# Fitting a nanobody to a mixed surface on CipC1

A surface that mixes greasy and charged side chains poses a chemical problem. Covering the greasy groups pays, but stripping water from the polar ones beside them costs, unless the binder supplies new partners. Our example is such a patch of helices and loops on CipC1, concanamycin induced protein C, from the Fusarium incarnatum-equiseti species complex. Every structure and every change in binding you will meet was computed, not measured.

The target: MAPFFDDDDYVAEAYDKVYMGSAADDNWSSELIGSAAAYEAGKAYVDHCGENGEPESEAKANEILAAYVGASVDRTIEVNGLDYIDGERAKYHGRQLVEQKLSEYGSQDGNW

The starting nanobody: EVQLVESGGGLVQAGGSLRLSCVASGIDLELTAMAWYRQPPGNERDWVATIFDDRIREADSVKGRFTVSRDNAKNTLYLQMNSLEPEDTATYYCWDRKHKIWGQGTLVTVSS

Computed backbone of the complex, before any changes:
Amino acid sequence: MAPFFDDDDYVAEAYDKVYMGSAADDNWSSELIGSAAAYEAGKAYVDHCGENGEPESEAKANEILAAYVGASVDRTIEVNGLDYIDGERAKYHGRQLVEQKLSEYGSQDGNW
Amino acid sequence: EVQLVESGGGLVQAGGSLRLSCVASGIDLELTAMAWYRQPPGNERDWVATIFDDRIREADSVKGRFTVSRDNAKNTLYLQMNSLEPEDTATYYCWDRKHKIWGQGTLVTVSS
């Protein structure tokens, strides 16, 4: 099954930045966290489809991706101590990215 | 109170190996993004690697030679350093990204 996002995609770069940081300063933003969450959600979605098959509709696929985005945002905020970040804005950003990408990605098994 | 204690540094010949430990108290490593940094003599601290949930990223300069791991039962972070080069000479620090706490450091000297 094709990867949801390519490794040279903007969101893949955002995901790598979440791991890179200086002791003195990190440029955390809702947009960075949301973009990184979108990348992670895309990988989790492909794994999900590999284990369970593709969902029966684009709406269901989007629902699964949105849940993965939410979980990724929440975990990133928790383990990095980022209570000052607007988590809902980050989730909205990431969910917009996966929704838009899902339109391009489409059904890989023809289920919709 | 969060406390990080590094150990395992020492003098080693080029091509050799060392394993560093960072014992944490006052935190739960499963819920905390952790990193290794190093400070070469007369230079600034450089990022070495980050462990974030079950994800690991290493700096390009150490990729393939250094491996980060975590033992949650012992609340200990490890850095396995192989194929050491004189340029790896530095004081190595563990860093708690969530609480912004440094360990005291452990010195690694790699002789040619």

Numbering runs sequentially along each chain, without an antibody scheme. In the starting model, the binder's CDR2 loop gathered around the target's helical Tyr19, while CDR1 and CDR3 met the region around Val79. A script chose the mutations, and each mutant was built on, and compared with, the current lead.

## 1. A33L+W95L+R97N

The A33L+W95L+R97N mutant probably bound far less strongly. Binder Ala33 had packed on target Val79, their backbones hydrogen-bonded. In CDR3, Trp95 had rested on target Ala23, while Arg97 bonded to the backbone of Val18 and Tyr19 and lay against Trp28. Leucine may have crowded Val79, or asparagine fallen short, but no reliable model emerged to tell us.

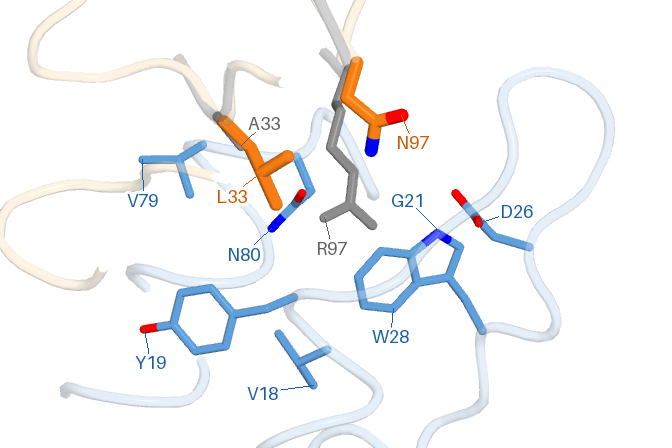
R97N and A33L, laid onto the earlier pose near target Tyr19, Trp28 and Val79, with old side chains gray, new ones orange and target residues blue. Throughout, dashed lines are the polar contacts of just the one model drawn; only those that persist from model to model count as bonds in the text.

## 2. K98S

K98S, in CDR3, was predicted to disfavor binding. The lysine had lain along target Val79, Asn80 and Gly81 and hydrogen-bonded to the Glu78 backbone. The mutant's placement was uncertain, but serine presumably lacked the length for that job.

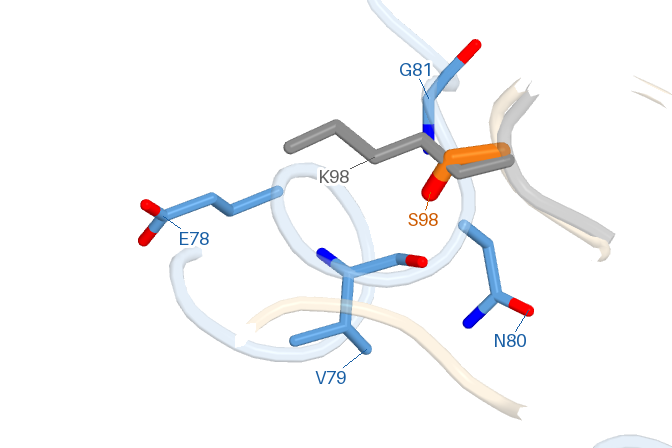
K98S, laid onto the earlier pose beside target Glu78, Val79, Asn80 and Gly81.

## 3. T32N+F52Y+R57L

The T32N+F52Y+R57L mutant was computed to lose much affinity. Binder Thr32 had only grazed target Val79, but Phe52 had nestled against Val18, Tyr19, Thr76 and Val79. Arg57 had covered target Tyr15 and Tyr19 and formed a salt bridge with Asp16. Leucine cannot make that bridge, and tyrosine brought a hydroxyl to a largely greasy spot. With no dependable pose, both remained suspects.

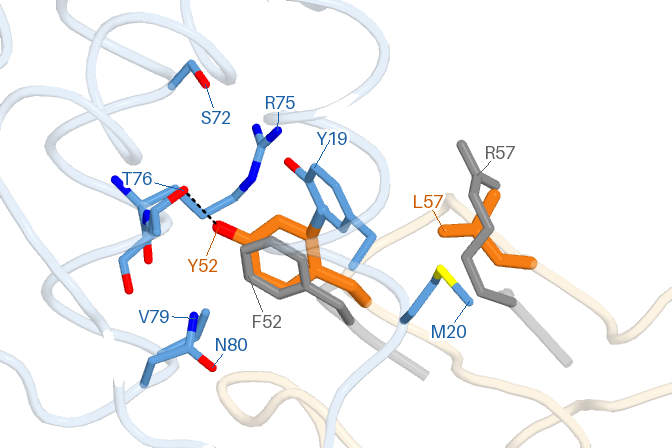
F52Y and R57L, with target Tyr19, Thr76 and Val79.

## 4. T32N+R57K

In the modelled complex, T32N+R57K seemed a weaker binder. Lysine kept the charge that Arg57 had offered target Asp16, but lacked the flat guanidinium group that suits tyrosine rings. The geometry was unresolved, and the CDR1 asparagine could also have been responsible.

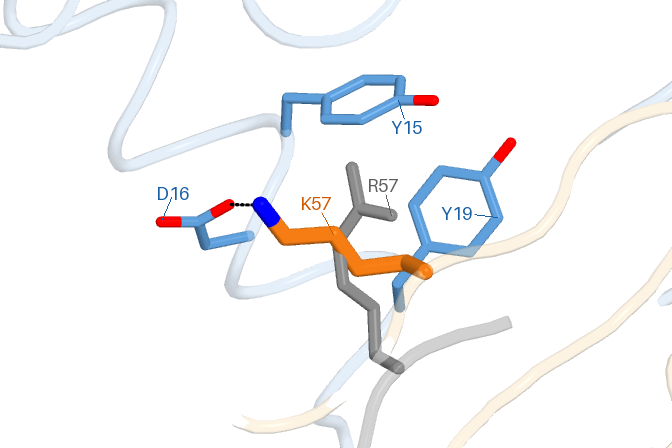
R57K beside target Tyr15, Asp16 and Tyr19.

## 5. R97K

With R97K introduced, the predicted verdict was essentially no change. The arginine's contacts with target Val18, Tyr19 and Trp28 gave way to a salt bridge from lysine to Asp26, and binder Phe52 slipped off Val18. The new charge pair apparently made up for the losses. The starting design remained the current lead.

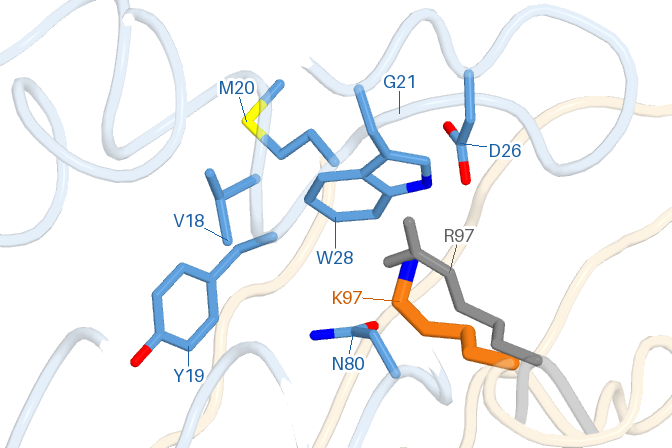
R97K among target Val18, Tyr19, Asp26 and Trp28.

## 6. W95F

With W95F present, the binder's hold was expected to tighten. Tryptophan had touched target Ala23, whereas phenylalanine made no lasting contact with the target. Nearby, binder Lys100 gained a hydrogen bond to the target's Asn80 backbone. Perhaps the smaller ring let CDR3 settle differently, since its own contacts did not explain the gain. This mutant became the current lead.

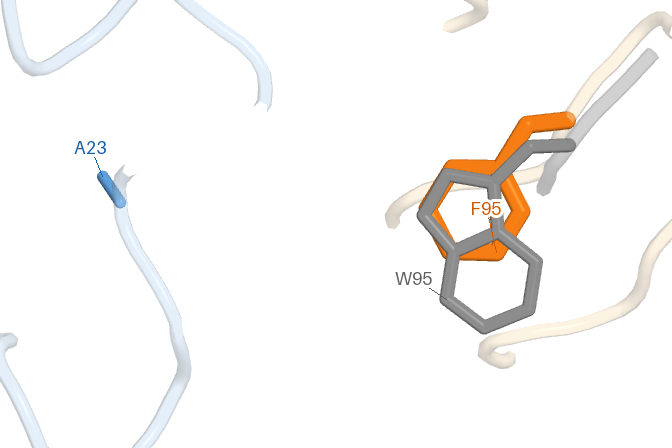
W95F near target Ala23.

## 7. T50M+R97K+K98M

The T50M+R97K+K98M mutant probably bound much more weakly, and could not be placed with confidence. Binder Thr50 had packed on target Tyr19 and hydrogen-bonded to its backbone, using a hydroxyl that methionine lacks. In the current lead, Arg97 bonded to target Val18, Tyr19 and Asn80, and Lys98 lay on Val79 and Asn80. Since R97K alone had been tolerated earlier, the methionines were the likelier cause.

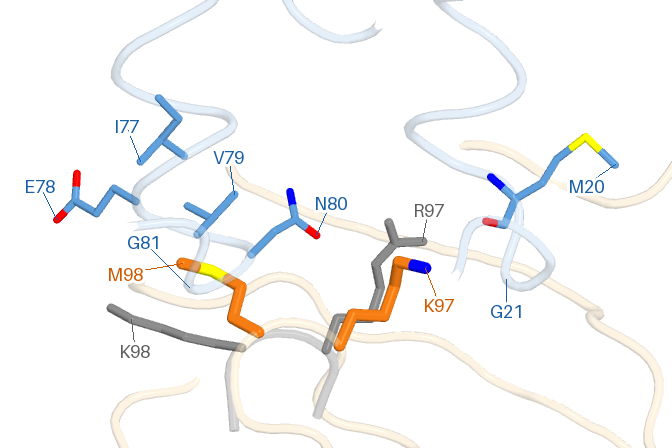
R97K and K98M, laid onto the earlier pose near target Met20, Val79 and Asn80.

## 8. R55K

R55K, in CDR2, had a roughly neutral influence on predicted binding. Like arginine, lysine packed on target Tyr19 and Glu40 and formed a salt bridge with Glu40. A close approach to the like-charged target Arg75 disappeared, without evident benefit. Either cation seemed to serve, and the current lead stayed.

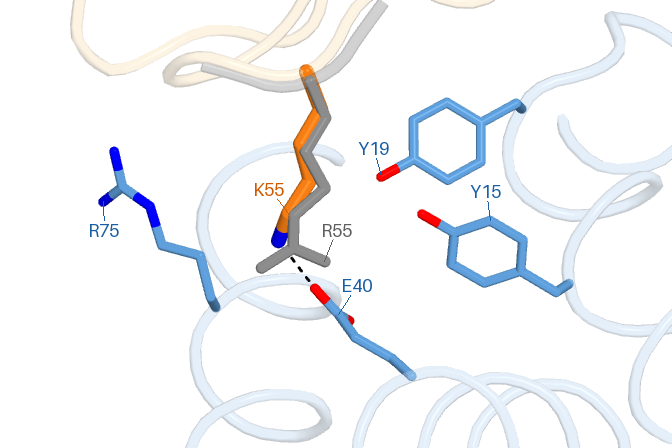
R55K with target Tyr19, Glu40 and Arg75.

## 9. D53N

The D53N mutant suffered a large loss of computed affinity. Binder Asp53, in CDR2, had formed a salt bridge with target Arg75. Asparagine has nearly the same shape but no charge, so although the mutant yielded no trustworthy structure, this single mutation argued that the charge mattered.

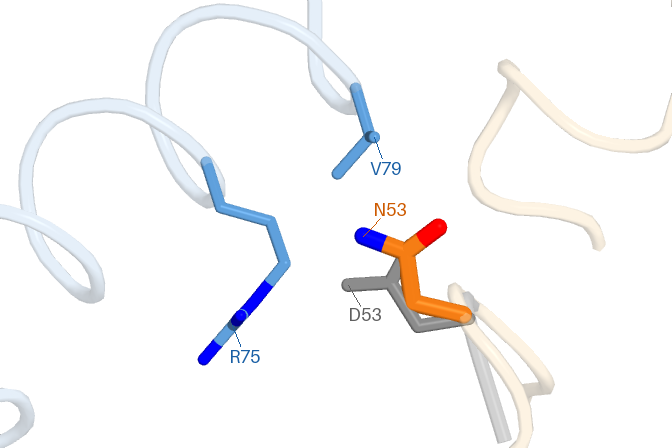
D53N, laid onto the earlier pose near target Arg75 and Val79.

## 10. L31D+F52I+R55K

Modelled with the target, L31D+F52I+R55K appeared to be a stronger binder. Binder Leu31 had merely brushed target Glu78 and Val79; aspartate formed a salt bridge with Arg75, although it sat near the like-charged Glu78. Ile52 kept phenylalanine's contact with target Tyr19 but gave up Arg75 and Val79, while Lys55 still met Tyr19 and paired with Glu40.

R55K alone had been neutral, which pointed toward the other mutations without separating them. All three were carried into the current lead.

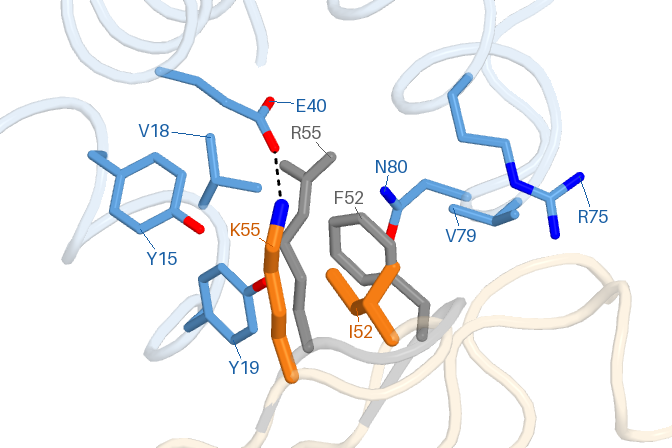
R55K and F52I, with target Tyr19, Glu40, Arg75 and Val79.

## 11. D53G+R57N

For D53G+R57N, the predicted verdict was severe impairment. Binder Gly53 scarcely reached target Arg75, and Asp31 lost its bridge to that arginine too. Asn57 still packed on target Tyr19, but arginine's contacts with Tyr15 and Asp16 were gone. Binder Ile52 picked up target Val79, apparently poor compensation for the lost charge pairs.

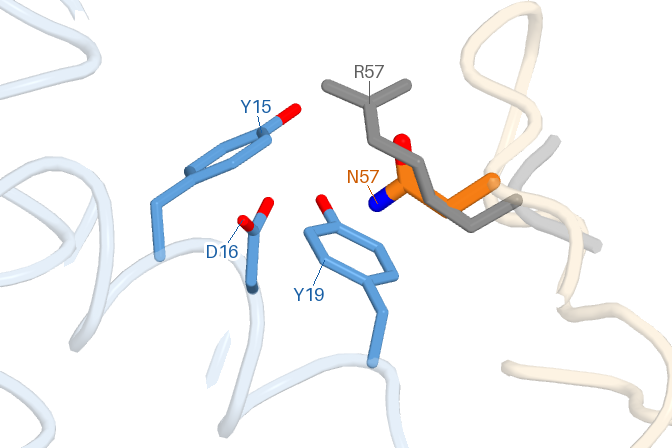
R57N beside target Tyr15, Asp16 and Tyr19.

## 12. T32N+I52Y+K98A

With T32N+I52Y+K98A, the binder's hold was expected to loosen greatly, and no convincing pose was found. Binder Thr32 had been marginal, but Ile52 had packed on target Tyr19, and Lys98 on Val79 and Asn80. Alanine recalled the earlier shortening to serine at position 98, though the other mutations may have contributed.

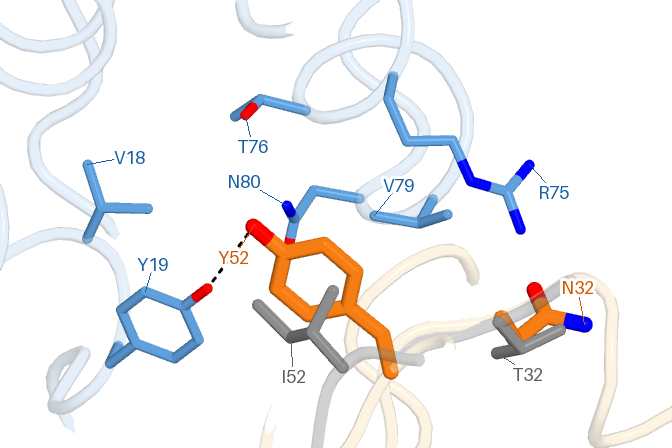
I52Y and T32N, with target Tyr19, Arg75 and Val79.

## 13. R57L+K98H

The R57L+K98H mutant probably bound far less tightly. Binder Leu57 touched target Asp16 and Tyr19, replacing a salt bridge with a greasy group against a carboxylate, and no longer reached Tyr15. His98 bonded to the target's Glu78 backbone and packed on Asn80 and Gly81, but left Val79. The binder's Asp31 also lost its bridge to Arg75, and Lys100 its bond to Asn80. The new contacts seemingly could not replace the old.

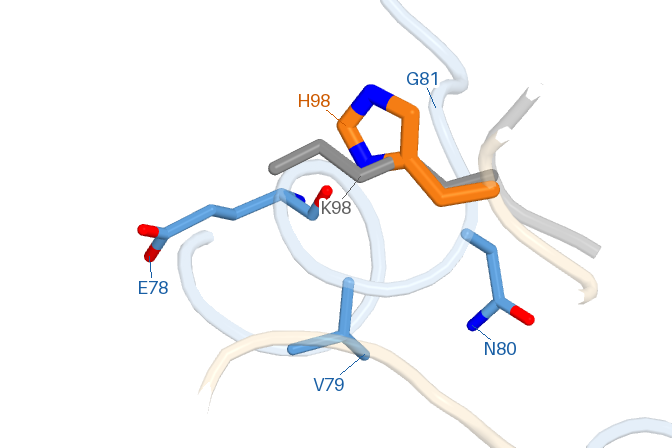
K98H beside target Glu78, Val79, Asn80 and Gly81.

## 14. A33L+I52L+D53R

A33L+I52L+D53R strongly disfavored binding in the prediction. Binder position 53, formerly paired with target Arg75, now carried the same charge as that arginine. Position 33 gained bulk where it had met Val79, and position 52 changed its branching beside Tyr19. Repulsion and crowding were both plausible, with no credible pose to distinguish them.

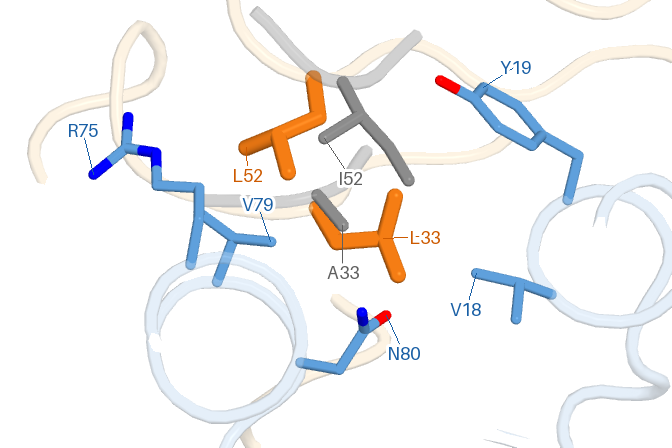
I52L and A33L, laid onto the earlier pose near target Tyr19, Arg75 and Val79.

## 15. A33I+K98S

The A33I+K98S mutant lost a great deal of predicted affinity and had no well-defined placement. Both original residues had packed on target Val79. Serine had already been unfavorable alone, and a branched isoleucine may additionally have pushed apart the paired backbones of binder position 33 and Val79.

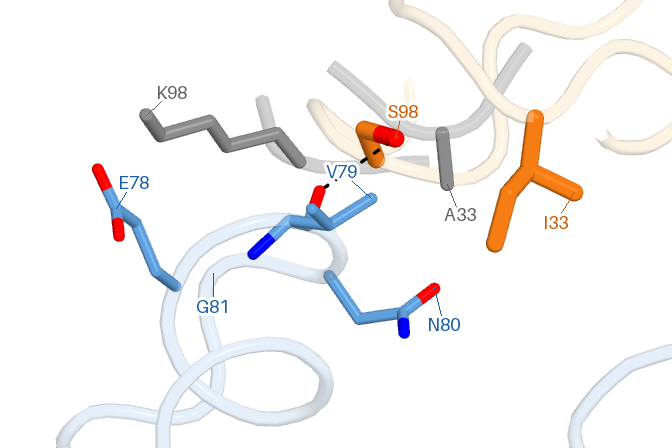
K98S and A33I, with target Glu78, Val79 and Asn80.

## 16. K55R+K98S

In modelling, K55R+K98S seemed a much weaker binder. Binder Lys55 had met target Tyr19 and Glu40, as arginine had done equally well before. Suspicion therefore fell on losing Lys98 from target Val79 and Asn80, although the pose was too uncertain to show it.

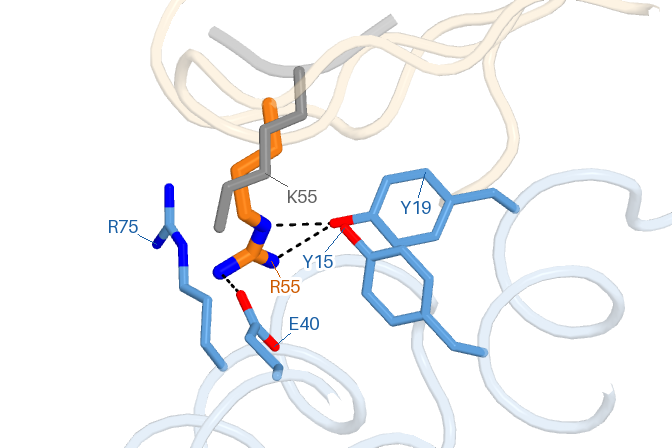
K55R with target Tyr19, Glu40 and Arg75.

## 17. A33P+R57Y+F95Y

Introducing A33P+R57Y+F95Y brought a large predicted impairment. Proline has no backbone NH and could have disturbed the pairing of binder position 33 with target Val79. Tyr57 removed the charge facing Asp16, and Tyr95 added a hydroxyl to a ring that, in this lead, touched Ala23. No reliable complex was available to apportion the effect.

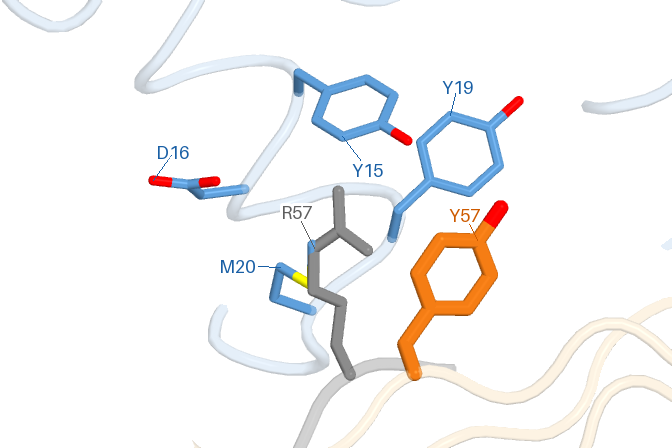
R57Y among target Tyr15, Asp16, Tyr19 and Met20.

## 18. I56W+R57Q

With I56W+R57Q in place, the binder's hold was predicted to tighten. Binder Ile56 had made no persistent target contact, and tryptophan only skimmed Tyr19. Gln57 left Tyr15, stayed on Tyr19 and exchanged arginine's salt bridge to Asp16 for a hydrogen bond. Binder Lys100 gained a salt bridge with target Asp25. Meanwhile, binder Asp31 lost its bridge to Arg75, Tyr37 its bond to the Gly21 backbone, and Lys55 its packing on Tyr19.

A positive charge at position 57 thus appeared dispensable in this setting, though neither mutation could be credited separately. Both were kept.

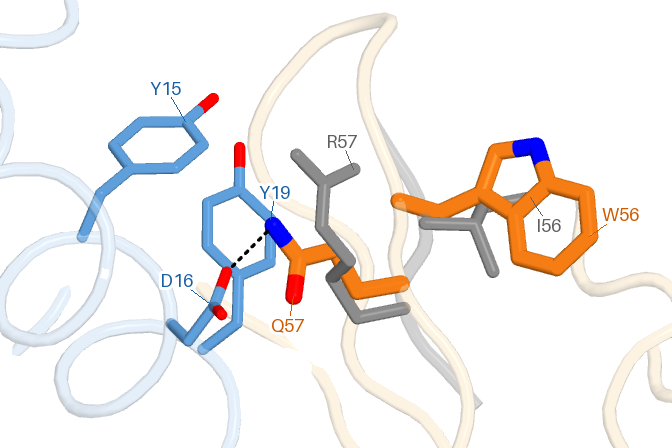
R57Q and I56W beside target Tyr15, Asp16 and Tyr19.

## What this target asks of a binder

That last mutant was the best overall. It carried L31D+F52I+R55K+I56W+R57Q+W95F, had a confidently modelled interface and was predicted to bind far better than the starting design.

Its sequence: EVQLVESGGGLVQAGGSLRLSCVASGIDLEDTAMAWYRQPPGNERDWVATIIDDKWQEADSVKGRFTVSRDNAKNTLYLQMNSLEPEDTATYYCFDRKHKIWGQGTLVTVSS

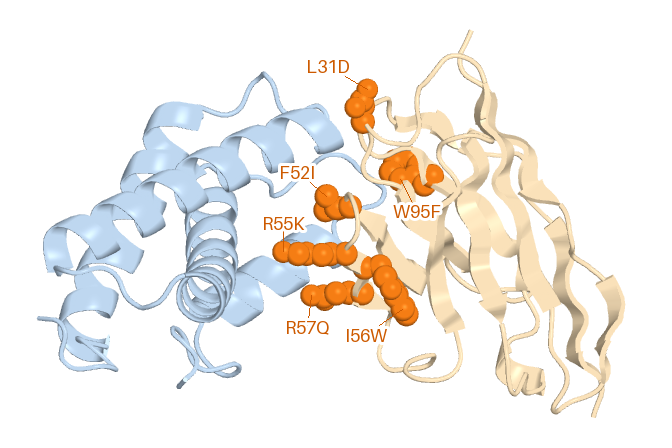
The whole final complex, with the target pale blue, the binder pale orange and side chains that differ from the start as orange spheres.

The predictions favor covering target Tyr19, here with binder Trp47, Thr50, Ile52 and Gln57, and offering hydrogen bonds to its backbone, as Trp47, Thr50 and Arg97 did. At target Val79, they favor a small Ala33 that allows backbone pairing, and the long side chain of Lys98.

Around those contacts, they favor polar partners: binder Asp53 for target Arg75, lysine or arginine at 55 for Glu40, and Lys100 for Asp25 and the Asn80 backbone. Position 57 did best as glutamine bonded to Asp16, in the company of Trp56. Position 97 accepted either arginine or lysine in the starting design, and position 95 preferred phenylalanine to tryptophan.

The clearest things to avoid, by these predictions, are neutralizing Asp53 and shortening Lys98, each unfavorable as a single mutation. Bulk or proline at 33, methionine at 50, asparagine at 32, tyrosine at 52 and leucine at 57 also accompanied predicted losses, but only in combinations, so those warnings are less certain.